Biochemist: The target is a polysaccharide biosynthesis domain-containing protein from a bilaterian animal, possibly just one domain of it. Where is the site?

Structural biologist: It spans several helices and the neighbouring strands and loops. Every structure and outcome here is a computed prediction, with no experimental check.

Biochemist: The target sequence is MSNVSSGVDPSGLLEAAKTLSRPAEEFVNHQDVELQWAIKASEHMEIHFSLLKAVDPKFLKLTPVDQQLLEDFNVTFGKQVNLAKIDEIALKSEESKALWRDFCNRYQELVEDFNFATILRLDSSEDYSQENTTLVPRVQFLAIEIARNRFGLNDDIRRKFGSISATETQS

The starting binder, a 72-residue minibinder, is QSEIARELLERIEELLEELPESEGDPEKRRAIIAQLKVLLFLYAQLVMWDGDQDEFDDFKRVFWEFLSEIRQ

This is the structural model for those sequences.
């Protein structure tokens, strides 16, 4: 039983089972983190994409430890991950999950909510959508998006989706 | 893991079917939305590490359907 290494382990499974049996009316006054997650995830997707549309991603800082995450990502995964268009099946393989679990656990004390579910775009040139997203721990999201920013893979969002273009500067 | 994940998904799907039908009953609608929020988080956390591709596809479907239903 590994109740220390994640927020959703055997005790989380028990809590899920208890939640399944509750009538919907009991949830109206619930104010904890679980109640807020889905809305905050939606807001985060909107804010993140808006930033990519407006700002050169090379200047974005996502955590106090961005450089450490990037260096660790490069050593651990290097040439093995297509950051521009992530293969979801490969990402969720047993080999990949084991590497990512170890990676994320290294940041348990450095990243708040290091293992919280976070929505990640698969194709870095496109917006969030049902087809273009997957579910990853926060540390994994951070490592991937920091690398995408530093390697220029998020650069095209501003050009493709930005509301302000060179044509506005000529008028 | 798949038994609990399946039960969470089934309950989420039931609530998503009820959500449009709760129009006109604000207290019932708020209760359904609150339960959906909690269940979606629990499902996401459960399948994030241990989910297979079908479970990820199911999560994406119900999560995006939920967002569509509550759009503001």
């Amino acid at each position: 039983m590994s109740n220390v290494s994640s927020g959703v382990d055997p005790s989380g499974l028990l809590e899920a089972a208890k939640t399944l049996s509750r009538p919907a009316e009991e949830f109206v006054n619930h104010q904890d983190v679980e109640l807020q997650w889905a809305i905050k995830a939606s807001e985060h997707m909107e804010i993140h994409f808006s930033l990519l549309k407006a700002v050169d991603p090379k200047f974005l800082k996502l955590t106090p430890v961005d450089q450490q995450l990037l260096e660790d990502f490069n050593v651990t995964f290097g040439k093995q991950v297509n950051l521009a268009k992530i293969d979801e099946i490969a990402l969720k393989s047993e080999e990949s999950k084991a590497l990512w679990r170890d990676f994320c656990n290294r940041y348990q004390e450095l990243v708040e909510d290091f293992n919280f579910a976070t929505i990640l775009r698969l194709d870095s040139s496109e917006d969030y959508s049902q087809e273009n997203t997957t579910l990853v721990p926060r540390v994994q999201f951070l490592a991937i998006e920091i690398a995408r920013n530093r390697f220029g893979l998020n650069d095209d969002i501003r050009r493709k989706f930005g509301s302000i273009s060179a044509t506005e500067t000529q008028s | 893991q798949s038994e609990i994940a399946r039960e969470l998904l089934e309950r989420i799907e039931e609530l998503l079917e009820e959500l449009p039908e709760s129009e006109g009953d604000p207290e019932k609608r708020r209760a359904i939305i609150a339960q959906l929020k909690v269940l979606l988080f629990l499902y996401a956390q459960l399948v994030m590490w241990d989910g297979d591709q079908d479970e990820f596809d199911d999560f994406k479907r119900v999560f995006w359907e939920f967002l569509s239903e509550i759009r503001q």

The first step makes A34Y, F41R and F66D in the binder. A34 touches target F27, F41 meets E34, W37 and F116, and F66 meets A38. Keep, cut, or indifferent?

Structural biologist: Cut; predicted binding worsens sharply. Y34 reaches target V28 and Q36, R41 retains only W37, and D66 has no stable partner. Putting charges where aromatic rings covered largely nonpolar surface is probably costly.

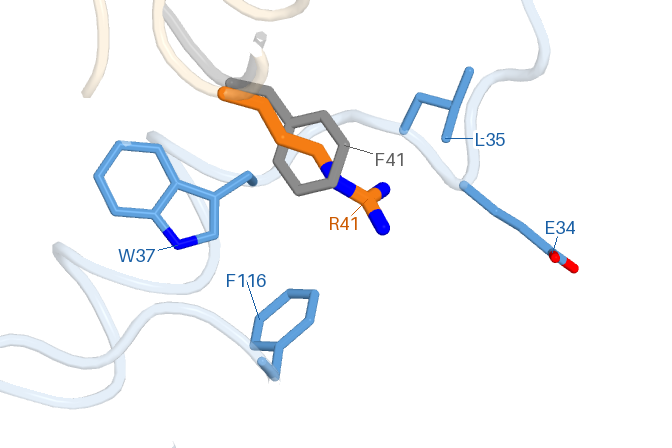
F41R near target E34, W37 and F116, with the old side chain gray, the new one orange and target residues blue. In every panel, a dashed line is a polar contact in that particular model; the text counts only contacts that most of the models share.

Biochemist: Now A34R, K60R and W64F. A34 touches target F27, K60 bonds to E88 and the T133 backbone, and W64 covers M45 and Y128 to Q130. Would this variant be preferred?

Structural biologist: Yes, it is predicted to bind better and becomes the running best. R34 meets target L35, R60 keeps both bonds and adds Q130, and F64 trades Y128 for T133. Binder D57 also stops crowding target E88, perhaps easing repulsion. No single mutation can take the credit.

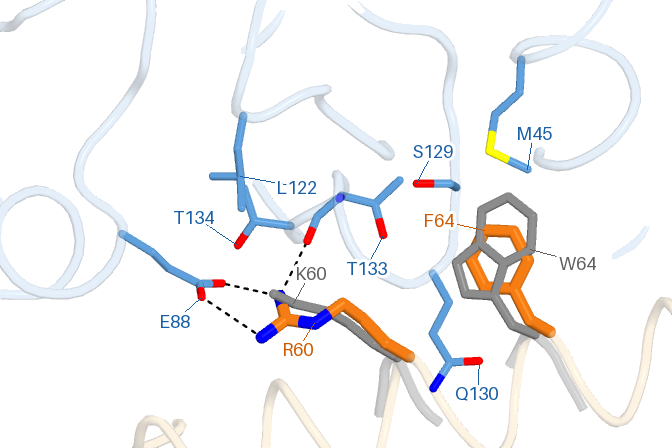
W64F and K60R near target M45, E88, Q130 and T133.

Biochemist: Take F41T, F59Y and F64W. F41 contacts target E34, W37 and F116; F59 contacts W37, I119 and L135; F64 contacts M45, S129, Q130 and T133. Is this a worse binder?

Structural biologist: Yes, far worse in the model. The pose shifts, T41 keeps only target F116, Y59 keeps only L135, and W64 regains its earlier partners. Losing two rings' contact with target W37 is a likely cause.

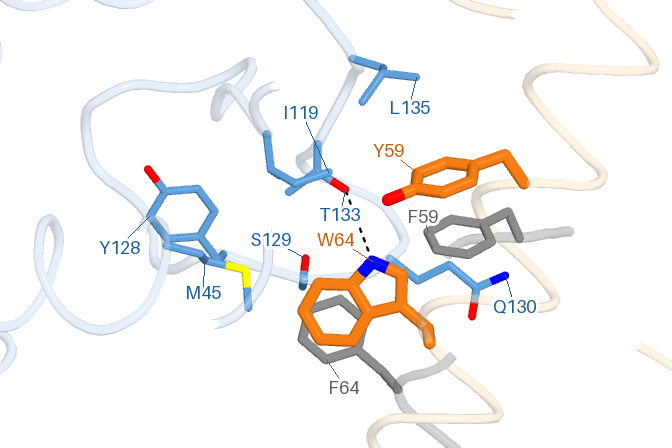
F64W and F59Y near target M45, I119, Y128 and L135.

Biochemist: Consider F41Y, Q53T and R60K. F41 lies against target E34, W37 and F116, Q53 hydrogen-bonds to E88, and R60 forms a salt bridge there. Does it bind more tightly?

Structural biologist: No; predicted binding is weaker. Y41 and K60 keep their partners, T53 only grazes target I89, and binder D57 again approaches E88. Less favourable electrostatics around that glutamate may contribute.

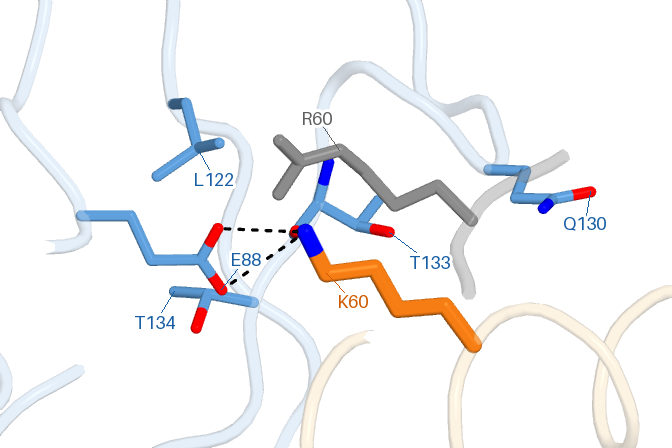
R60K near target E88, Q130 and T133.

Biochemist: Give me a call on K37Y, F56S and F64D. K37 rests against target L35 and I39, F56 against K92, and F64 against M45, S129, Q130 and T133.

Structural biologist: Cut; computed binding falls steeply. Y37 keeps its partners, but S56 merely brushes target E88 and D64 hardly reaches Q130. Small polar side chains probably leave the surface under both rings uncovered.

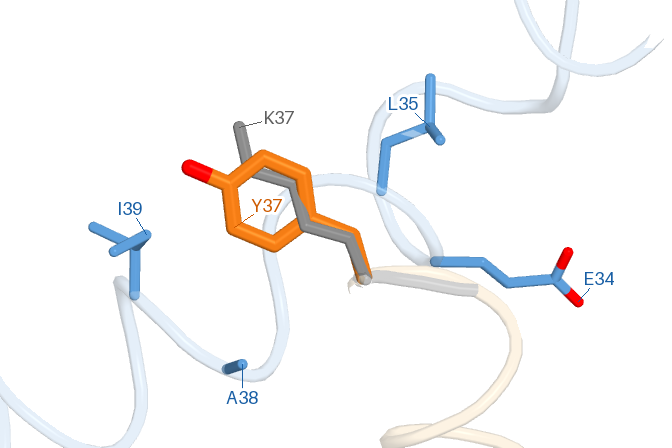
K37Y near target L35 and I39, with the old binder overlaid on the new pose.

Biochemist: Would F56L alone, changing the ring against target K92, be preferred over the running best?

Structural biologist: Yes, the model favours it, so it carries forward. L56 still touches target K92, binder R34 gains V28, and Q53 loses its bond to E88. Leucine may fit the lysine's hydrocarbon stem more comfortably, though the contacts hardly explain the gain.

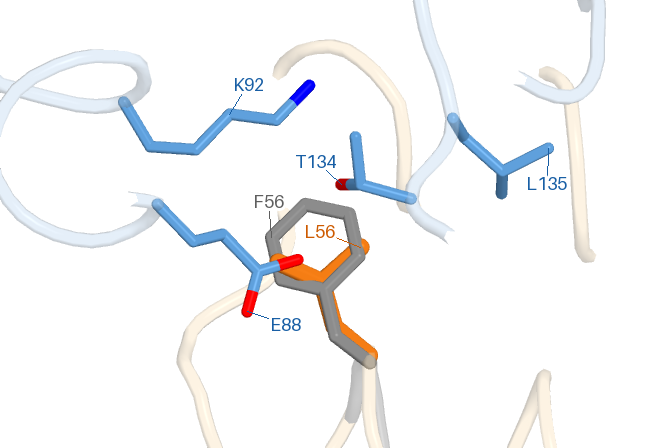
F56L near target E88 and K92, with the old binder overlaid on the new pose.

Biochemist: Next, Q35R, F41Y and F66L. Q35 touches target A24 and F27, F41 touches E34, W37 and F116, and F66 touches A38. Does binding suffer?

Structural biologist: Yes, it is predicted to be worse. R35 bonds to the target backbone from L20 to R22, but Y41 keeps only W37 and L66 has no lasting contact. The new bonds apparently cannot repay the lost packing.

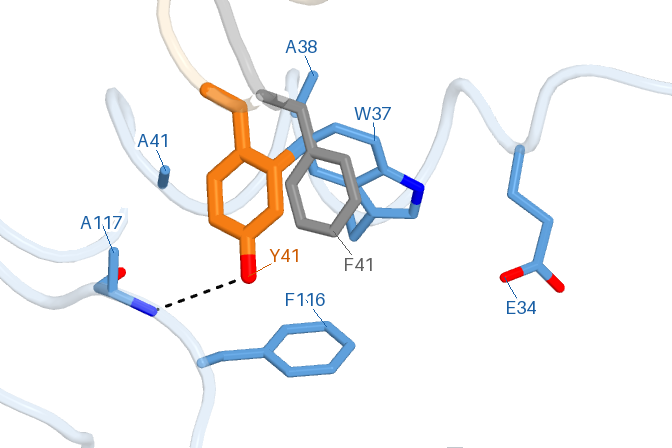
F41Y near target E34, W37 and F116.

Biochemist: What about K37S, L40F and L42R? K37 lies against target L35 and I39, L40 skims W37, and L42 touches A16. Tighter than the running best?

Structural biologist: Yes, tighter in the prediction, and all three carry forward. The pose shifts: S37 hydrogen-bonds to the backbone of target E34, L35, W37 and A38, F40 settles against W37, and R42 forms a salt bridge with E34. Binder R71 also bonds to target S42. A small residue at 37 may let the helices approach closely, but its share isn't isolated.

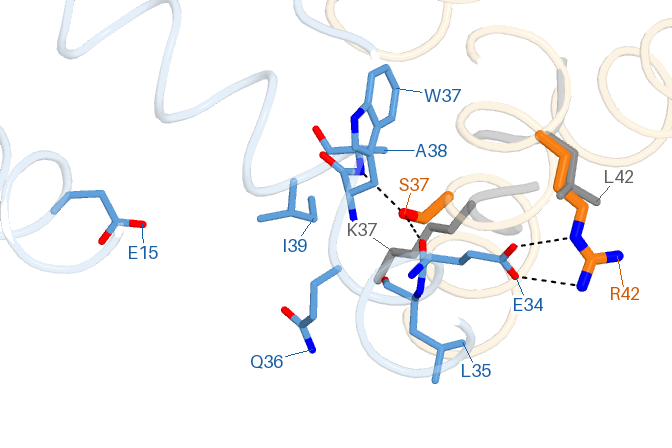
K37S and L42R near target E34, L35, W37 and A38.

Biochemist: Keep or cut F41S, W49Y and F64Q? F41 contacts target E34, W37 and F116; W49 spans K97, W100, R101 and P137; F64 covers Y128 to Q130 and T133.

Structural biologist: Cut; modelled binding worsens. S41 loses target F116, Y49 keeps just a backbone bond to K97, and Q64 touches only Q130. Shrinking three aromatic side chains probably buries less surface.

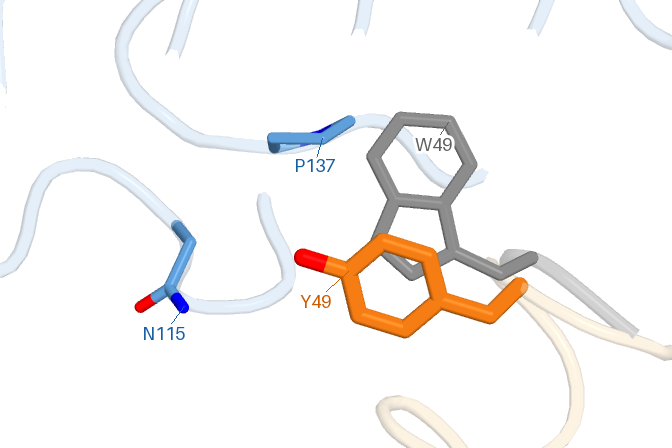
W49Y near target N115 and P137, with the old binder overlaid on the new pose.

Biochemist: V47N changes a valine in faint contact with target L135. Would that be preferred?

Structural biologist: No; neither is predicted to bind better, so the valine stays. N47 has no consistent partner, suggesting that this position contributes little.

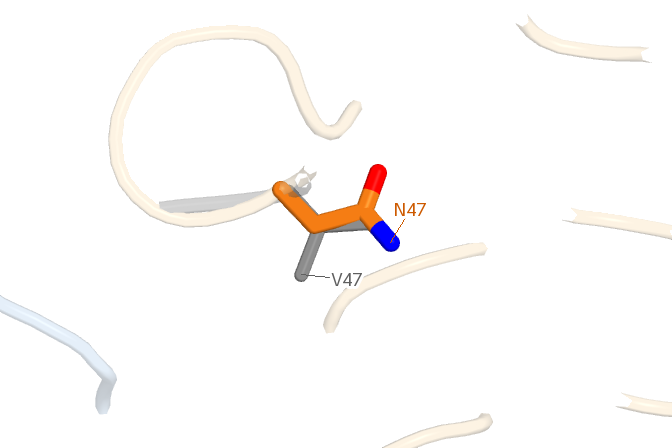
V47N with the old binder overlaid on the new pose and no target residue close enough to draw.

Biochemist: Then V38M, E55D and I70V. V38 touches target E34 and L35, with a backbone bond to E34; E55 has no regular partner; I70 grazes I39 and S42. Is the binder worse?

Structural biologist: No, about the same in the model, and the running best stands. M38 loses target L35 but keeps E34 and the backbone bond, which needs no particular side chain. D55 and V70 make no stable contact.

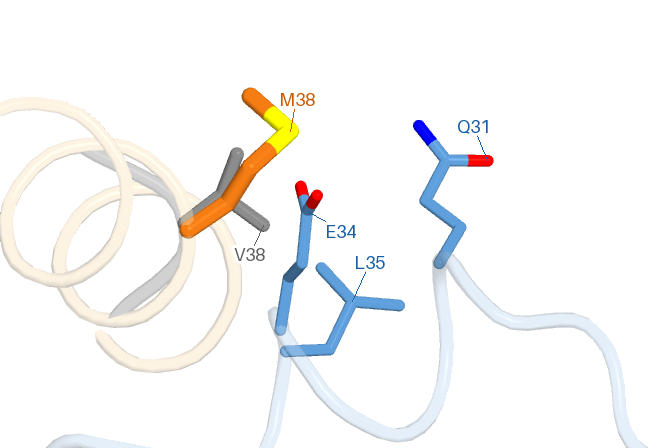
V38M near target Q31, E34 and L35.

Biochemist: Q45 touches target F116 and bonds to the backbone of N115 and A117. Does Q45M bind more tightly?

Structural biologist: No, predicted binding is essentially unchanged, so glutamine remains. M45 gives up the bonds and lies against target F116 and A117. Nonpolar contact seems to compensate.

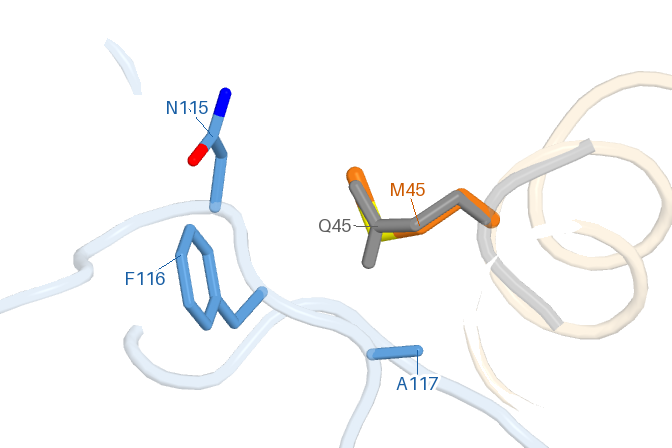
Q45M near target N115, F116 and A117.

Biochemist: Your call on R34V, L56V and R60E? R34 touches target L35, L56 touches K92, and R60 bonds to E88 and T133.

Structural biologist: Cut; binding is expected to weaken. V34 keeps target L35, but V56 loses K92. E60 bonds to the T134 backbone yet sits near E88, probably turning attraction into repulsion.

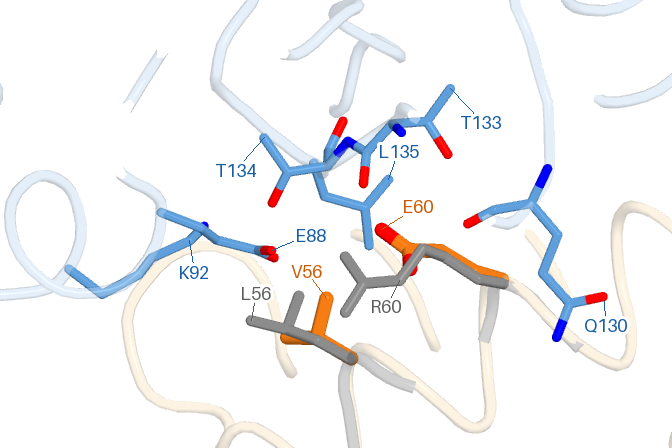
R60E and L56V near target E88, K92 and T134.

Biochemist: Now S37Y, V47A and M48W. S37 bonds to the target backbone around L35, V47 brushes L135, and M48 contacts A117 and L135 to P137, with a backbone bond to K92. Is this preferred?

Structural biologist: No, the running best is predicted to bind far better. Y37 touches target L35, A38 and I39 without those bonds, A47 changes little, and W48 swaps the K92 bond for N115. Binder F40 loses target W37, and W49 loses W100, so the added bulk may pry neighbours away.

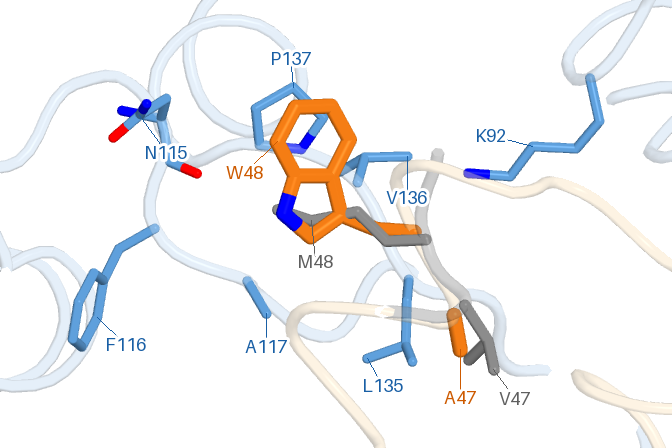
M48W and V47A near target N115, A117, L135 and P137.

Biochemist: Take F41I, R60N and R71L. F41 meets target E34, W37 and F116, R60 pairs with E88, and R71 bonds to S42 and pairs with E46. A worse binder?

Structural biologist: Yes, computed binding is worse. I41 loses target E34, N60 bonds to Q130 and T133 but misses E88, and L71 scarcely reaches S42. Removing two salt bridges is a plausible cause.

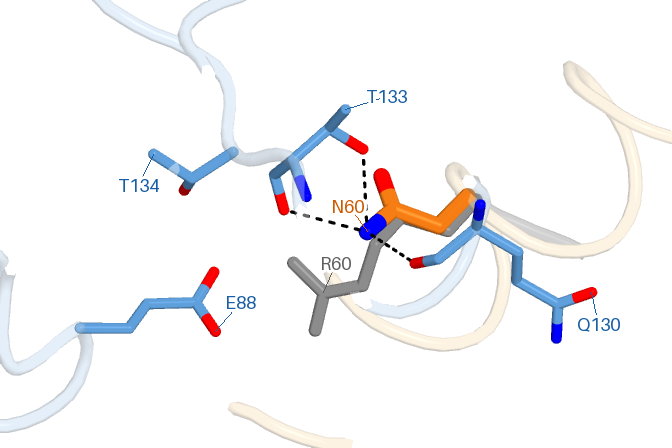
R60N near target E88, Q130 and T133.

Biochemist: S37 bonds to the backbone of target E34, L35, W37 and A38. Is S37N any tighter?

Structural biologist: No, modelled binding holds level, and serine stays. N37 bonds to the backbone of target L35, W37, A38 and I39. Either compact polar side chain seems able to serve here.

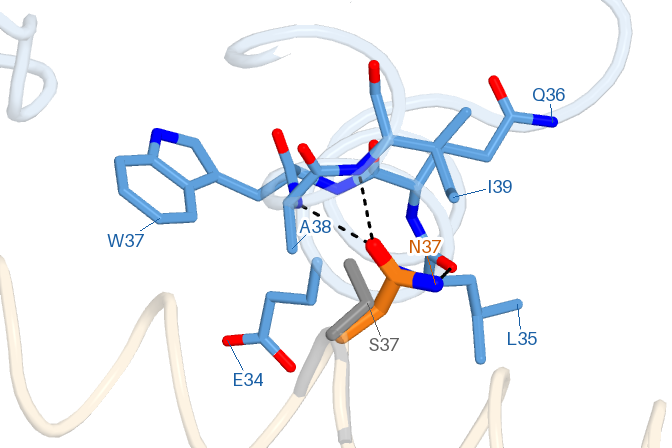
S37N beside target E34 through I39.

Biochemist: Keep or cut F40A, R60H and R61S? F40 lies against target W37, R60 bonds to E88 and T133, and R61 grazes Q130.

Structural biologist: Cut; predicted binding drops heavily. A40 still touches target W37 and S61 still grazes Q130, while H60 meets T133 and T134 without either bond. The missing salt bridge and smaller cover over W37 probably both matter.

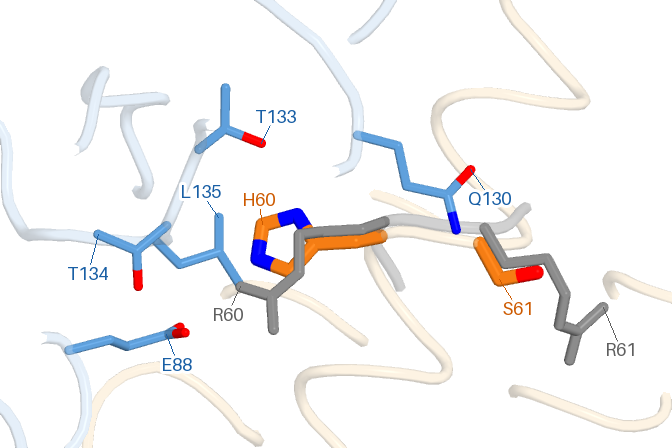
R60H and R61S near target E88, Q130, T133 and T134.

Biochemist: Consider F41L, Q45A and F63S. F41 contacts target E34, W37 and F116; Q45 engages N115 to A117; F63 contacts W37, A38 and I119. Would this be preferred?

Structural biologist: No, the running best is far ahead in the prediction. L41 loses target F116, while A45 and S63 lose steady contact altogether. This likely hollows out the interface around target W37 and F116.

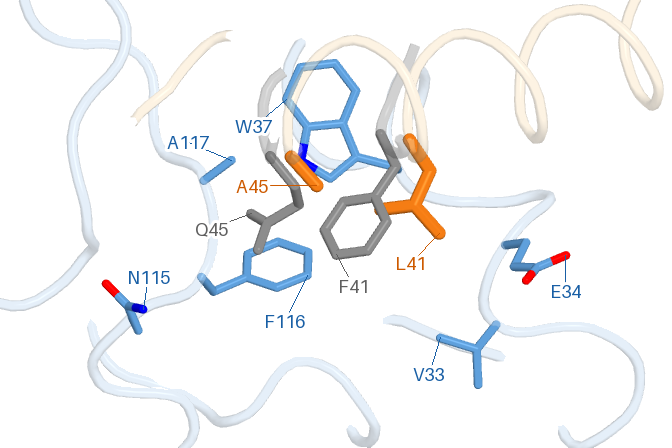
F41L and Q45A near target W37, N115, F116 and A117.

Biochemist: Which design is best overall?

Structural biologist: The one combining A34R, K37S, L40F, L42R, F56L, K60R and W64F. It is predicted to bind far better than the start, with a confidently modelled interface.

Its sequence is QSEIARELLERIEELLEELPESEGDPEKRRAIIRQLSVLFFRYAQLVMWDGDQDELDDFRRVFFEFLSEIRQ

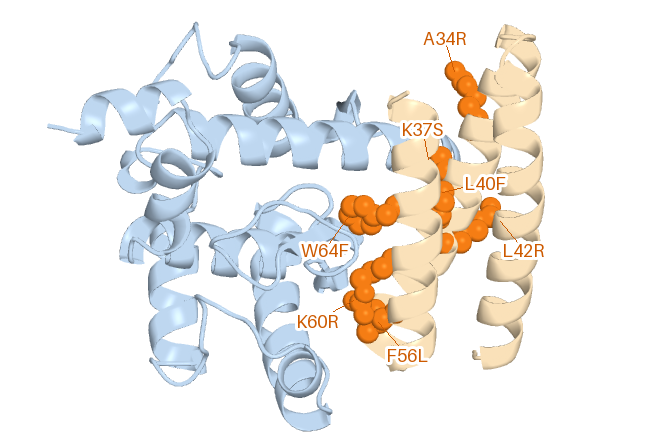
The final complex, with the target pale blue, the binder pale orange and side chains that differ from the start as orange spheres.

Biochemist: So what does this target want from a binder?

Structural biologist: The predictions favour a nonpolar core, with binder F40, F41, F59 and F63 around target W37, M48 and W49 near P137, and F64 by the Y128 to Q130 loop. They favour leucine at binder 56, serine or asparagine at 37, and glutamine or methionine at 45. Arginines at binder 42, 60 and 71 complement target E34, E88 and E46, while 47, 55 and 70 look tolerant.

They disfavour bulk at binder 37 and 48, negative charge near target E88, and small or charged replacements for the core rings. Every design replacing F41 fares worse, although these warnings all rest on mutations made in combination.